Researcher: The target is a DUF930 domain-containing protein from Stappia.

Target sequence: MSVPPPSPSGKATDRLTQAPSRQREMVEARTLYTSRLRDTALGRASLADLALADPEEQIFQLCTYEAVEQLRREHPDRRFDYAIAEAREEATLSGLALEAKGAAIQGRDRWYDLSFRCEVASDLMAVTAFSYLLGAEITRPERDDLDLPTGGPVH

Starting minibinder: MKKIDENMSKREKRKVAYEESIKISMEIVKIPGLSAIELAKEFIKKWKENKSLKPEIPLFIIFYLEELE

The two are predicted to dock like this:
Amino acid sequence: MSVPPPSPSGKATDRLTQAPSRQREMVEARTLYTSRLRDTALGRASLADLALADPEEQIFQLCTYEAVEQLRREHPDRRFDYAIAEAREEATLSGLALEAKGAAIQGRDRWYDLSFRCEVASDLMAVTAFSYLLGAEITRPERDDLDLPTGGPVH
Amino acid sequence: MKKIDENMSKREKRKVAYEESIKISMEIVKIPGLSAIELAKEFIKKWKENKSLKPEIPLFIIFYLEELE
């Protein structure tokens, strides 16, 4: 019968308390969903109306739509249905690329931090590249301070 | 009908536009028997009645209209 080993010292546990909070990697989209908008009558009508907007508005709407499609598929229980690119800070638009470091996304009348990078085709009809990082739930005081909408669809 | 004016902050304009889109969606869902294309046309019509809004509809309404069918 072997003697039980002594308990390990406490020093080894210090490394387990340091989460890599600054080194989270973006999720890269493998499937892009704005290109599928033309597959339905509703999507085609919506694209035709959007095509009347200026290019910046087209890019913002395509990118936030893609964000919702990506995240609702990865987190179906949260029922994501609306995203804002500029919740905490302005996004940066460089040509056809939109980088939104202070975005937010809504589901079940709850808001979550979101960062994304989005590239749009030169014809302004679809997203061609998308990556994101989903953050923590935005607290009720912060939600109020940011003037985020309330009363969105729950189901 | 809420209106956006030029003196509103960007955040307030965003909030009003969102609230108007939900209100319009709730009004059109009461019309029985509309197809998806008819729902989109009805939304566009009501959206454009508010001249203070941007003329293009917000794409996110697709998620809402799909849910309400």

Modeller: All structures and binding outcomes here are predictions, with no measurements behind them.

Researcher: Binder I44, in helix 2, has no steady target contact. Is the I44Y variant predicted to bind more strongly?

Modeller: No, it appears comparable, so the starting design remains our reference. The tyrosine only grazes target D49, probably too lightly to matter.

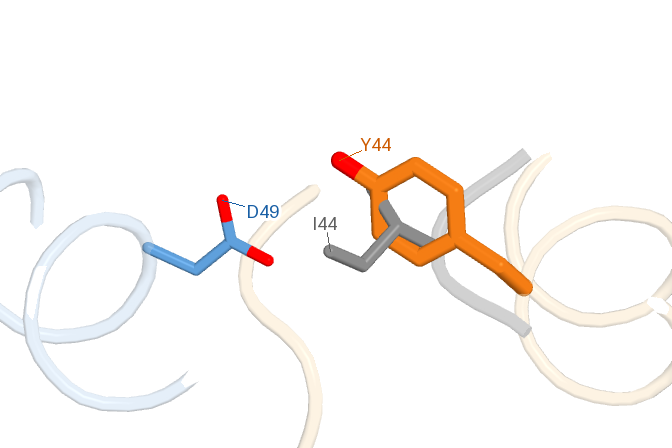
I44Y beside target D49, with the old side chain gray, the new one orange and the target blue. The close-ups each come from a single predicted structure, whose polar contacts are dashed; some don't hold up in repeat predictions, and the text doesn't count them.

Researcher: Binder K15, in helix 1, forms a salt bridge with target D147. Does K15R improve recognition?

Modeller: No, predicted recognition is unaffected, and K15 stays. Arginine makes the same bridge, suggesting that either positive side chain serves.

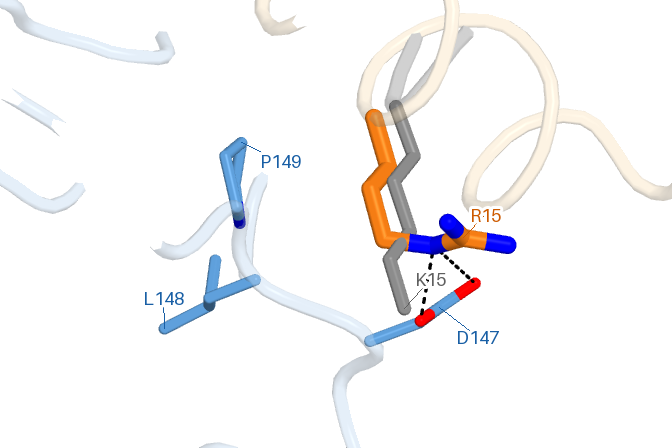
K15R with target D147, L148 and P149.

Researcher: P58I replaces a binder loop proline that brushes target Q61. Keep or toss?

Modeller: Toss; predicted binding worsens. The variant cannot be placed reliably on the target, so contacts offer no explanation. Proline restricts the backbone and may help shape this loop.

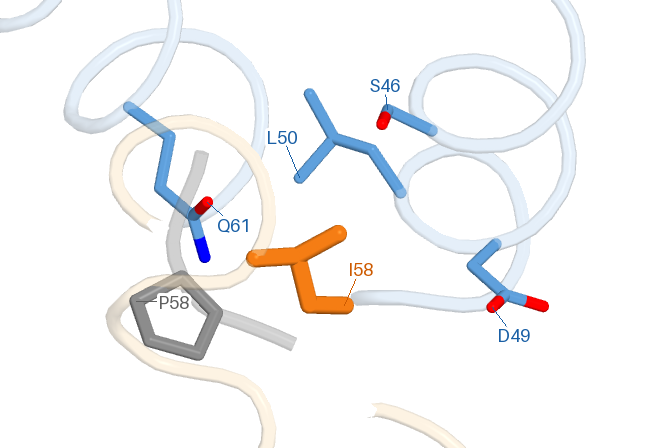
P58I with target S46, D49, L50 and Q61.

Researcher: Binder Y18, in helix 1, rests against target Y82 and P149 and hydrogen-bonds to Q106. Is Y18W predicted to bind more strongly?

Modeller: No, it appears to bind more weakly. Tryptophan touches all three residues but loses the hydrogen bond, so tyrosine's hydroxyl may be worth more than a larger ring.

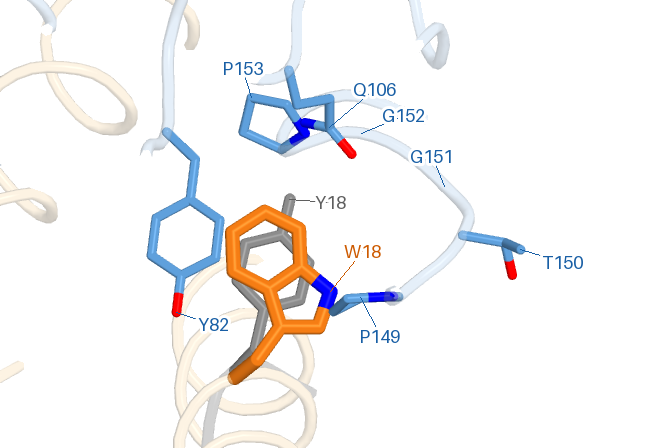
Y18W with target Y82, Q106 and P149 through P153.

Researcher: Binder A40, in helix 2, only just reaches target L42 and A45. Does A40Y improve recognition?

Modeller: Yes, predicted recognition improves greatly, making this the reference. Tyrosine lies against target L42, A45 and S46 and hydrogen-bonds to D49, while binder K15 gains contact with target P149. The ring probably fills space that alanine leaves empty along the target helix, with its polar tip suiting the aspartate.

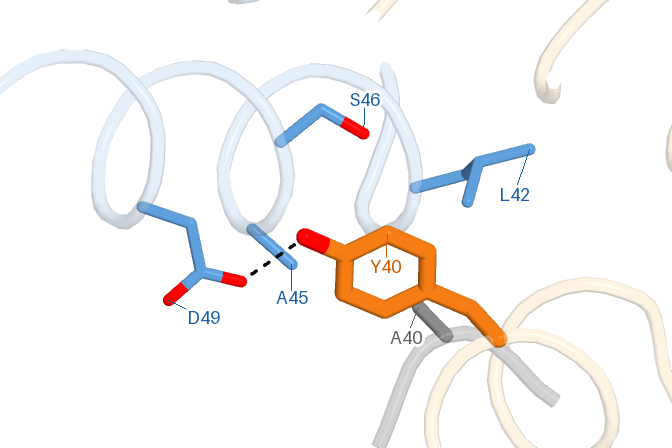
A40Y with target L42, A45, S46 and D49.

Researcher: Binder M26, in helix 1, has no steady contact. In helix 3, L59 touches target S46, Q61, L62 and Y65, with a backbone hydrogen bond to Q61, and F63 touches target Y65, V68, E69 and R72. M26Q+L59F+F63H: keep or toss?

Modeller: Either; predicted binding is unaffected, so the reference stands. Q26 finds no partner. F59 keeps the backbone bond and trades target L62 for L37 and L50, while H63 loses target R72 but hydrogen-bonds to E69. Each swap may be tolerated, or their effects may cancel.

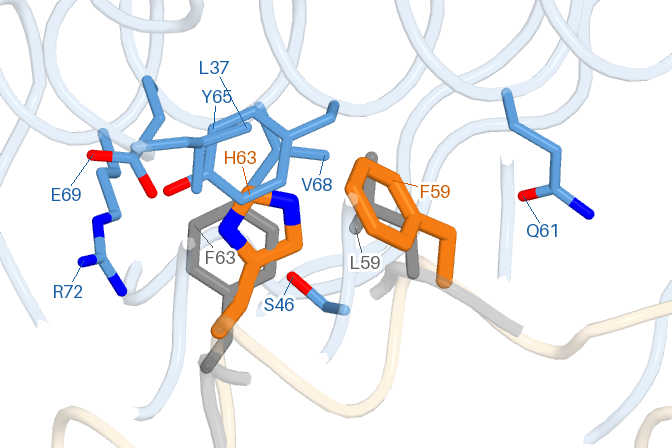
L59F+F63H with target L37, S46, Q61, Y65, V68, E69 and R72.

Researcher: Binder Y40 covers target L42, A45 and S46 and bonds to D49. In helix 3, F60 touches target Y82 and E67 pairs with target R79. Is Y40H+F60L+E67D predicted to bind more strongly?

Modeller: No, it appears to bind far more weakly. H40 keeps the bond to target D49 but loses S46, L60 touches target Y65, V68 and Y82, and D67 loses the bridge, merely grazing target R72. The smaller ring at 40 could contribute, though no swap is isolated.

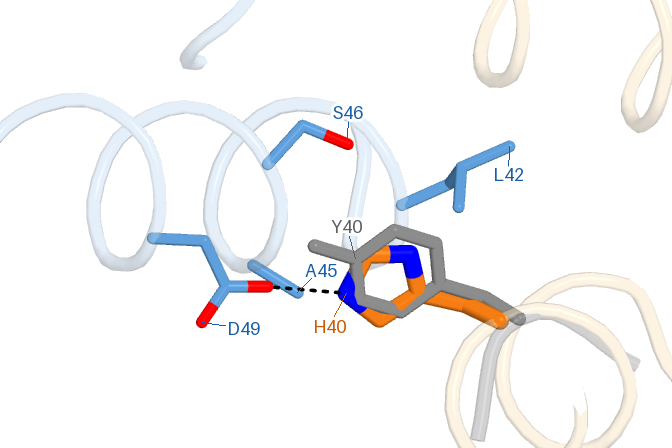
Y40H with target L42, A45, S46 and D49.

Researcher: Binder E12, in helix 1, lightly touches target D147. Does E12N improve recognition?

Modeller: No, modelled recognition is unchanged. Asparagine makes no lasting contact, and the original acid is probably too peripheral to repel the aspartate much.

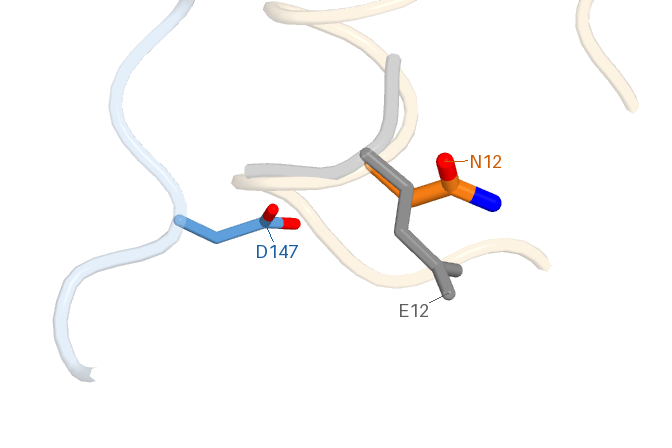
E12N with target D147.

Researcher: A36W changes a binder helix 2 residue that skims target L42. Keep or toss?

Modeller: Toss; predicted binding worsens sharply. Tryptophan still only skims L42, and binder K15 loses its bridge to target D147. The local contacts don't explain so large a drop, though the bulk might disturb how the binder sits.

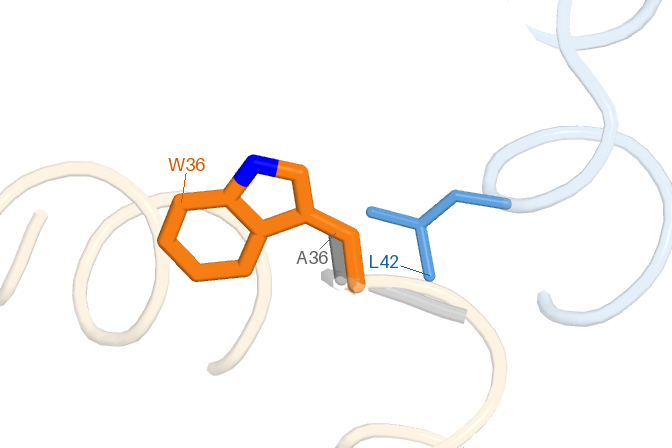
A36W with target L42.

Researcher: Binder M26 lacks a steady partner, and E67 bridges to target R79. The binder's loop residue E56 touches target A53 and the like-charged E57. Is M26K+E56F+E67D predicted to bind more strongly?

Modeller: Yes, it appears to, and all three swaps enter the reference. F56 rests on target E57, K26 brushes target G151, and D67 has no steady contact. Binder R14 gains a bridge to target E57 as other helix 1 contacts shift. Relief of repulsion between the acids is plausible, but the credit cannot be assigned to one swap.

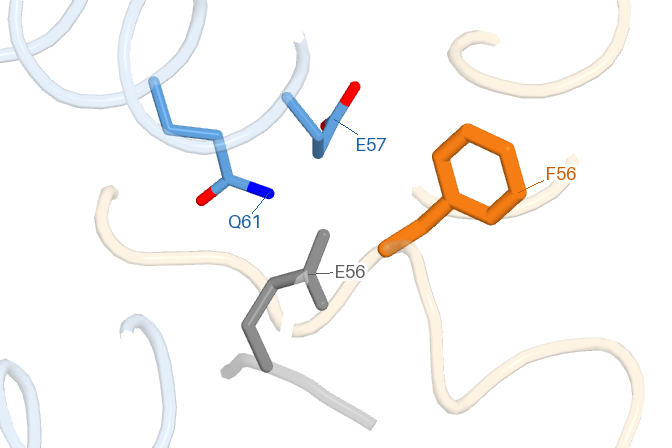
E56F with target E57 and Q61, the old binder overlaid on the new pose.

Researcher: Binder I22, in helix 1, lies against target G152 and P153. Does I22Q improve recognition?

Modeller: No, predicted recognition is much the same. Glutamine hydrogen-bonds to the backbone of target G151 and G152, apparently an even trade for the nonpolar contact.

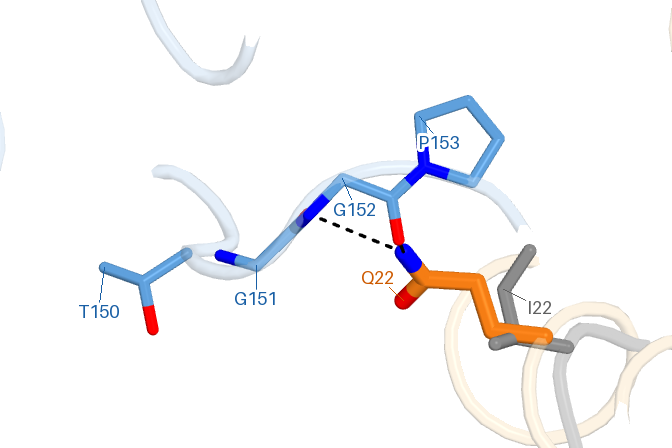
I22Q with target T150, G151, G152 and P153.

Researcher: Binder S25, in helix 1, makes no consistent target contact. S25L: keep or toss?

Modeller: Keep; predicted binding improves, and this becomes the reference. Leucine has no steady contact either, but binder E19 and K26 gain hydrogen bonds to the backbone of target T150 and G151, respectively. Binder I22 also meets G151, while K48 loses its bridge to target D49. The effect seems indirect: leucine favors helices more than serine does and may settle helix 1.

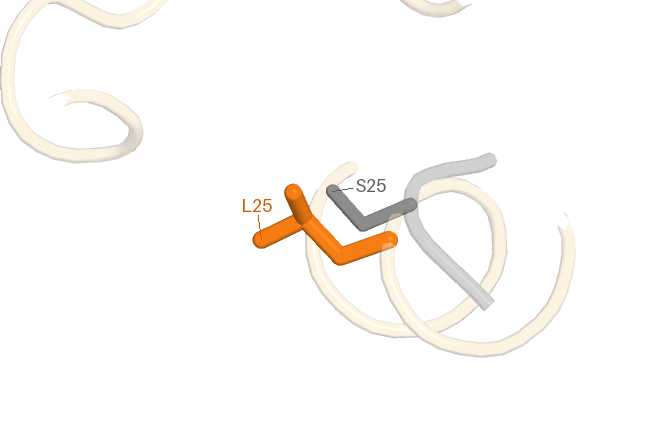
S25L, with no target residue near enough to draw.

Researcher: Binder Y40 spans target L42, A45, S46 and D49, and P58 grazes target Q61. In helix 3, Y64 hydrogen-bonds to target D81 and touches P153 and V154. Is Y40M+P58Y+Y64W predicted to bind more strongly?

Modeller: No, it appears much weaker. M40 loses target A45 and the D49 bond, Y58 leans on D49, and W64 bonds to the backbone of target D81, keeping P153 but losing V154. Removing Y40 and P58 could both hurt, judging by the single swaps there, but their shares are unknown.

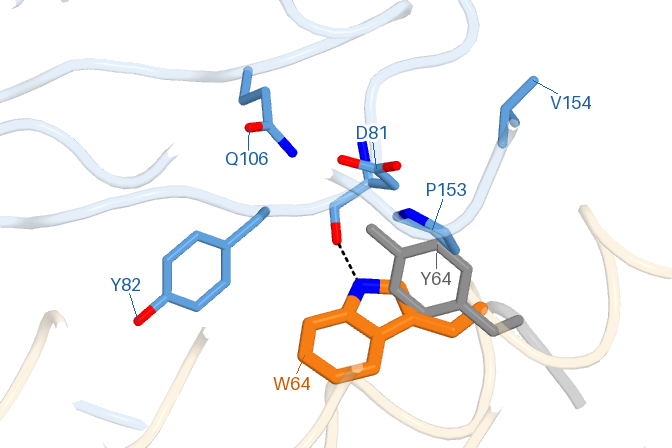
Y64W with target D81, Y82, Q106, P153 and V154.

Researcher: The binder's loop residue F56 sits against target E57. Does F56Y improve recognition?

Modeller: No, computed recognition is unaffected, and F56 stays. Tyrosine makes the same contact, and its hydroxyl seems to add nothing.

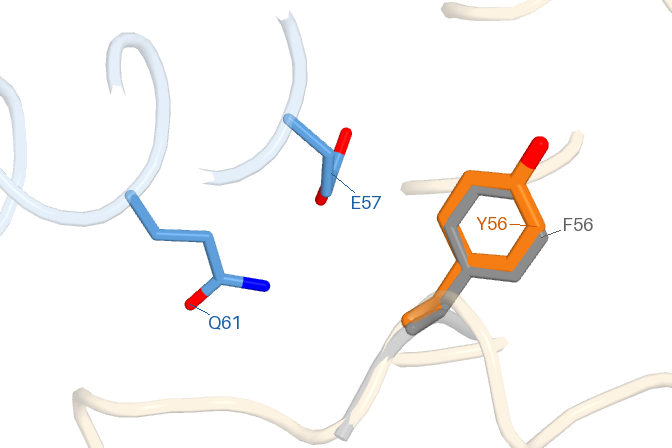
F56Y with target E57 and Q61.

Researcher: Binder F63 lies across target Y65, V68, E69 and R72. F63R: keep or toss?

Modeller: Either; predicted binding holds level, so the reference keeps F63. Arginine retains most of the packing, forms a salt bridge with target E69 and bonds to the backbone of D81. Its closeness to the positive target R72, along with lost helix 1 hydrogen bonds, may offset those gains.

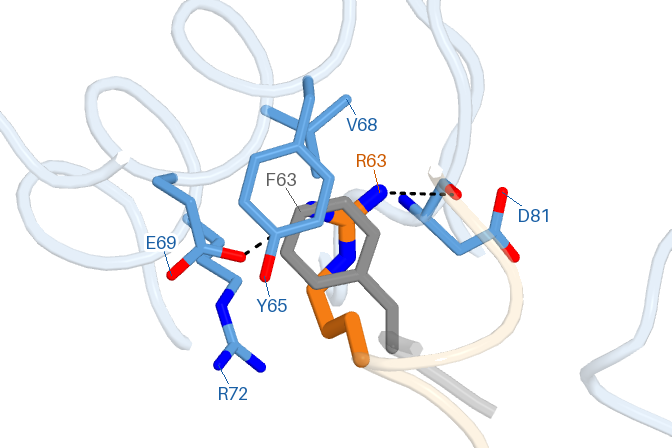
F63R with target Y65, V68, E69, R72 and D81.

Researcher: Binder L59 now nestles among target L37, S46, Q61, L62 and Y65, its backbone bonded to Q61. Is L59N predicted to bind more strongly?

Modeller: No, it appears to bind far more weakly. Asparagine keeps the backbone bond and adds a hydrogen bond to target S46, but loses L37 and L62. Burying a polar amide in this largely greasy site probably costs more than that bond repays.

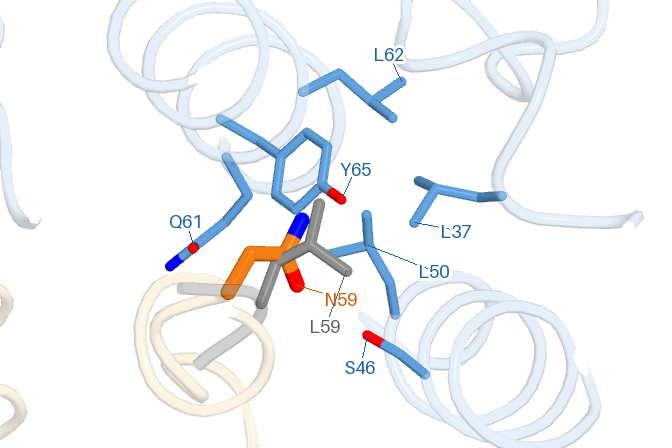
L59N with target L37, S46, L50, Q61, L62 and Y65.

Researcher: Starting from that same leucine and its contacts, does L59A improve recognition?

Modeller: No, predicted recognition worsens. Alanine retains only the backbone bond to target Q61 and contact with Y65. The drop is smaller than with asparagine, suggesting that underfilling this site costs less than putting a polar group in it.

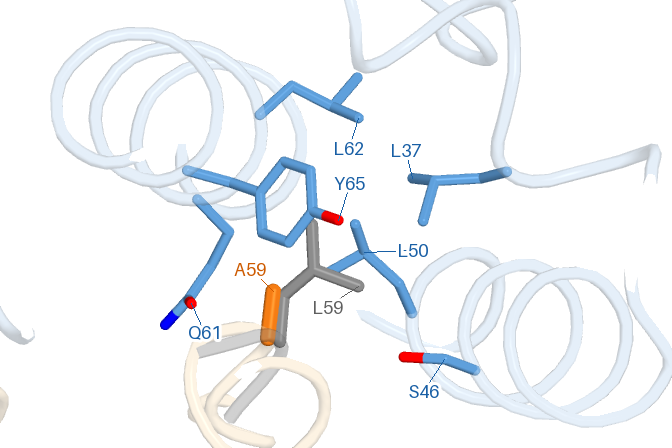
L59A with target L37, S46, L50, Q61, L62 and Y65.

Researcher: Binder E19, in helix 1, hydrogen-bonds to target T150. Y40 covers the target's L42 to D49 patch, and F63 its Y65 to R72 patch. E19I+Y40A+F63R: keep or toss?

Modeller: Toss; predicted binding worsens greatly. I19 has no steady partner, A40 hardly reaches target L42, and R63 again pairs with target E69 near R72. Since F63R alone is neutral and A40Y alone helps greatly, losing the tyrosine is the likeliest cause, though E19I may contribute.

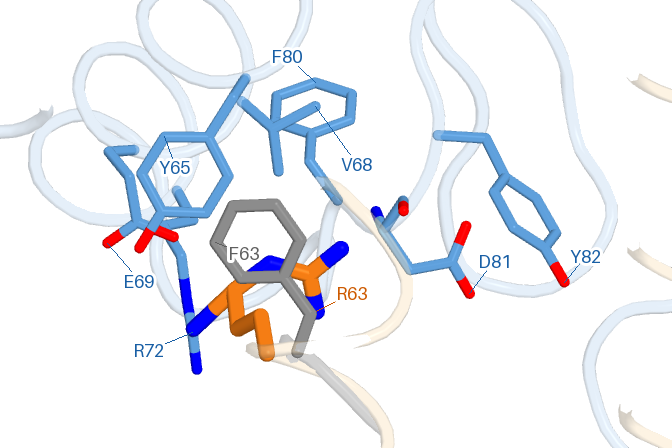
F63R with target Y65, V68, E69, R72 and F80 through Y82.

Researcher: Binder Y18 contacts target Y82, P149 and Q106, I44 now brushes target D49, and F63 rests on target Y65, V68, E69 and R72. Is Y18K+I44M+F63D predicted to bind more strongly?

Modeller: No, it appears weaker. K18 keeps the tyrosine's partners, and M44 lies against target D49. D63 bonds to target Y65 and bridges to R72, but loses V68 and sits near the negative E69. That repulsion or the loss of aromatic surface could be responsible; the swaps cannot be separated.

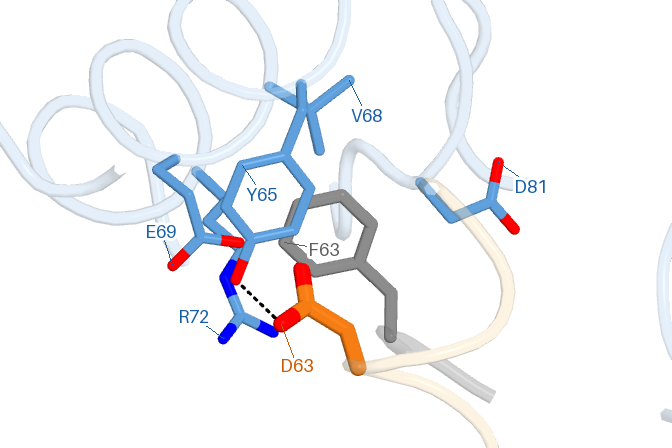
F63D with target Y65, V68, E69, R72 and D81.

Researcher: Which design comes out best overall?

Modeller: The one carrying S25L+M26K+A40Y+E56F+E67D. It is predicted to bind far better than the start, with a confidently modelled interface.

Its sequence: MKKIDENMSKREKRKVAYEESIKILKEIVKIPGLSAIELYKEFIKKWKENKSLKPFIPLFIIFYLEDLE

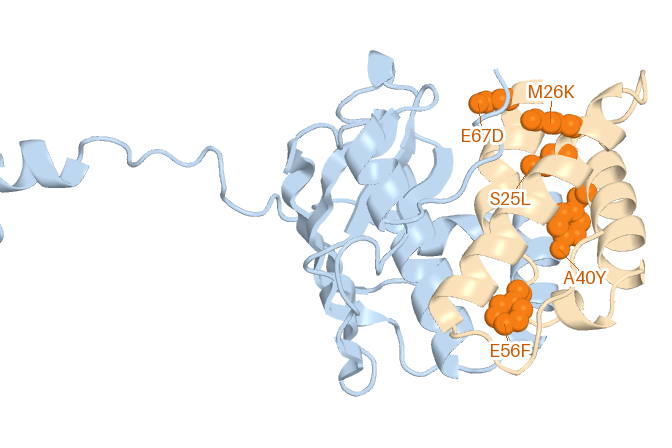
The whole final complex, with the target pale blue, the binder pale orange and side chains that differ from the start as orange spheres.

Researcher: What does this target want from a binder?

Modeller: The predictions most clearly favor tyrosine at binder position 40, covering target L42, A45 and S46 while bonding to D49, and a sizeable hydrophobic residue at 59, such as leucine, against target L37, L62 and Y65. They also favor tyrosine at 18, bonding to target Q106, proline at 58, and leucine at 25, which seems to act indirectly. An aromatic residue at 56 appears to suit target E57 better than an acid does, although that evidence comes from combined swaps.

Around these, binder R14 and K15 supply positive charge for target acids, including E57 and D147. Position 63 accepts phenylalanine or arginine, and extra polar bonds there or at 22 bring no predicted gain. The predictions argue against a small or polar residue at 59, tryptophan at 18 or 36, and giving up P58 or Y40.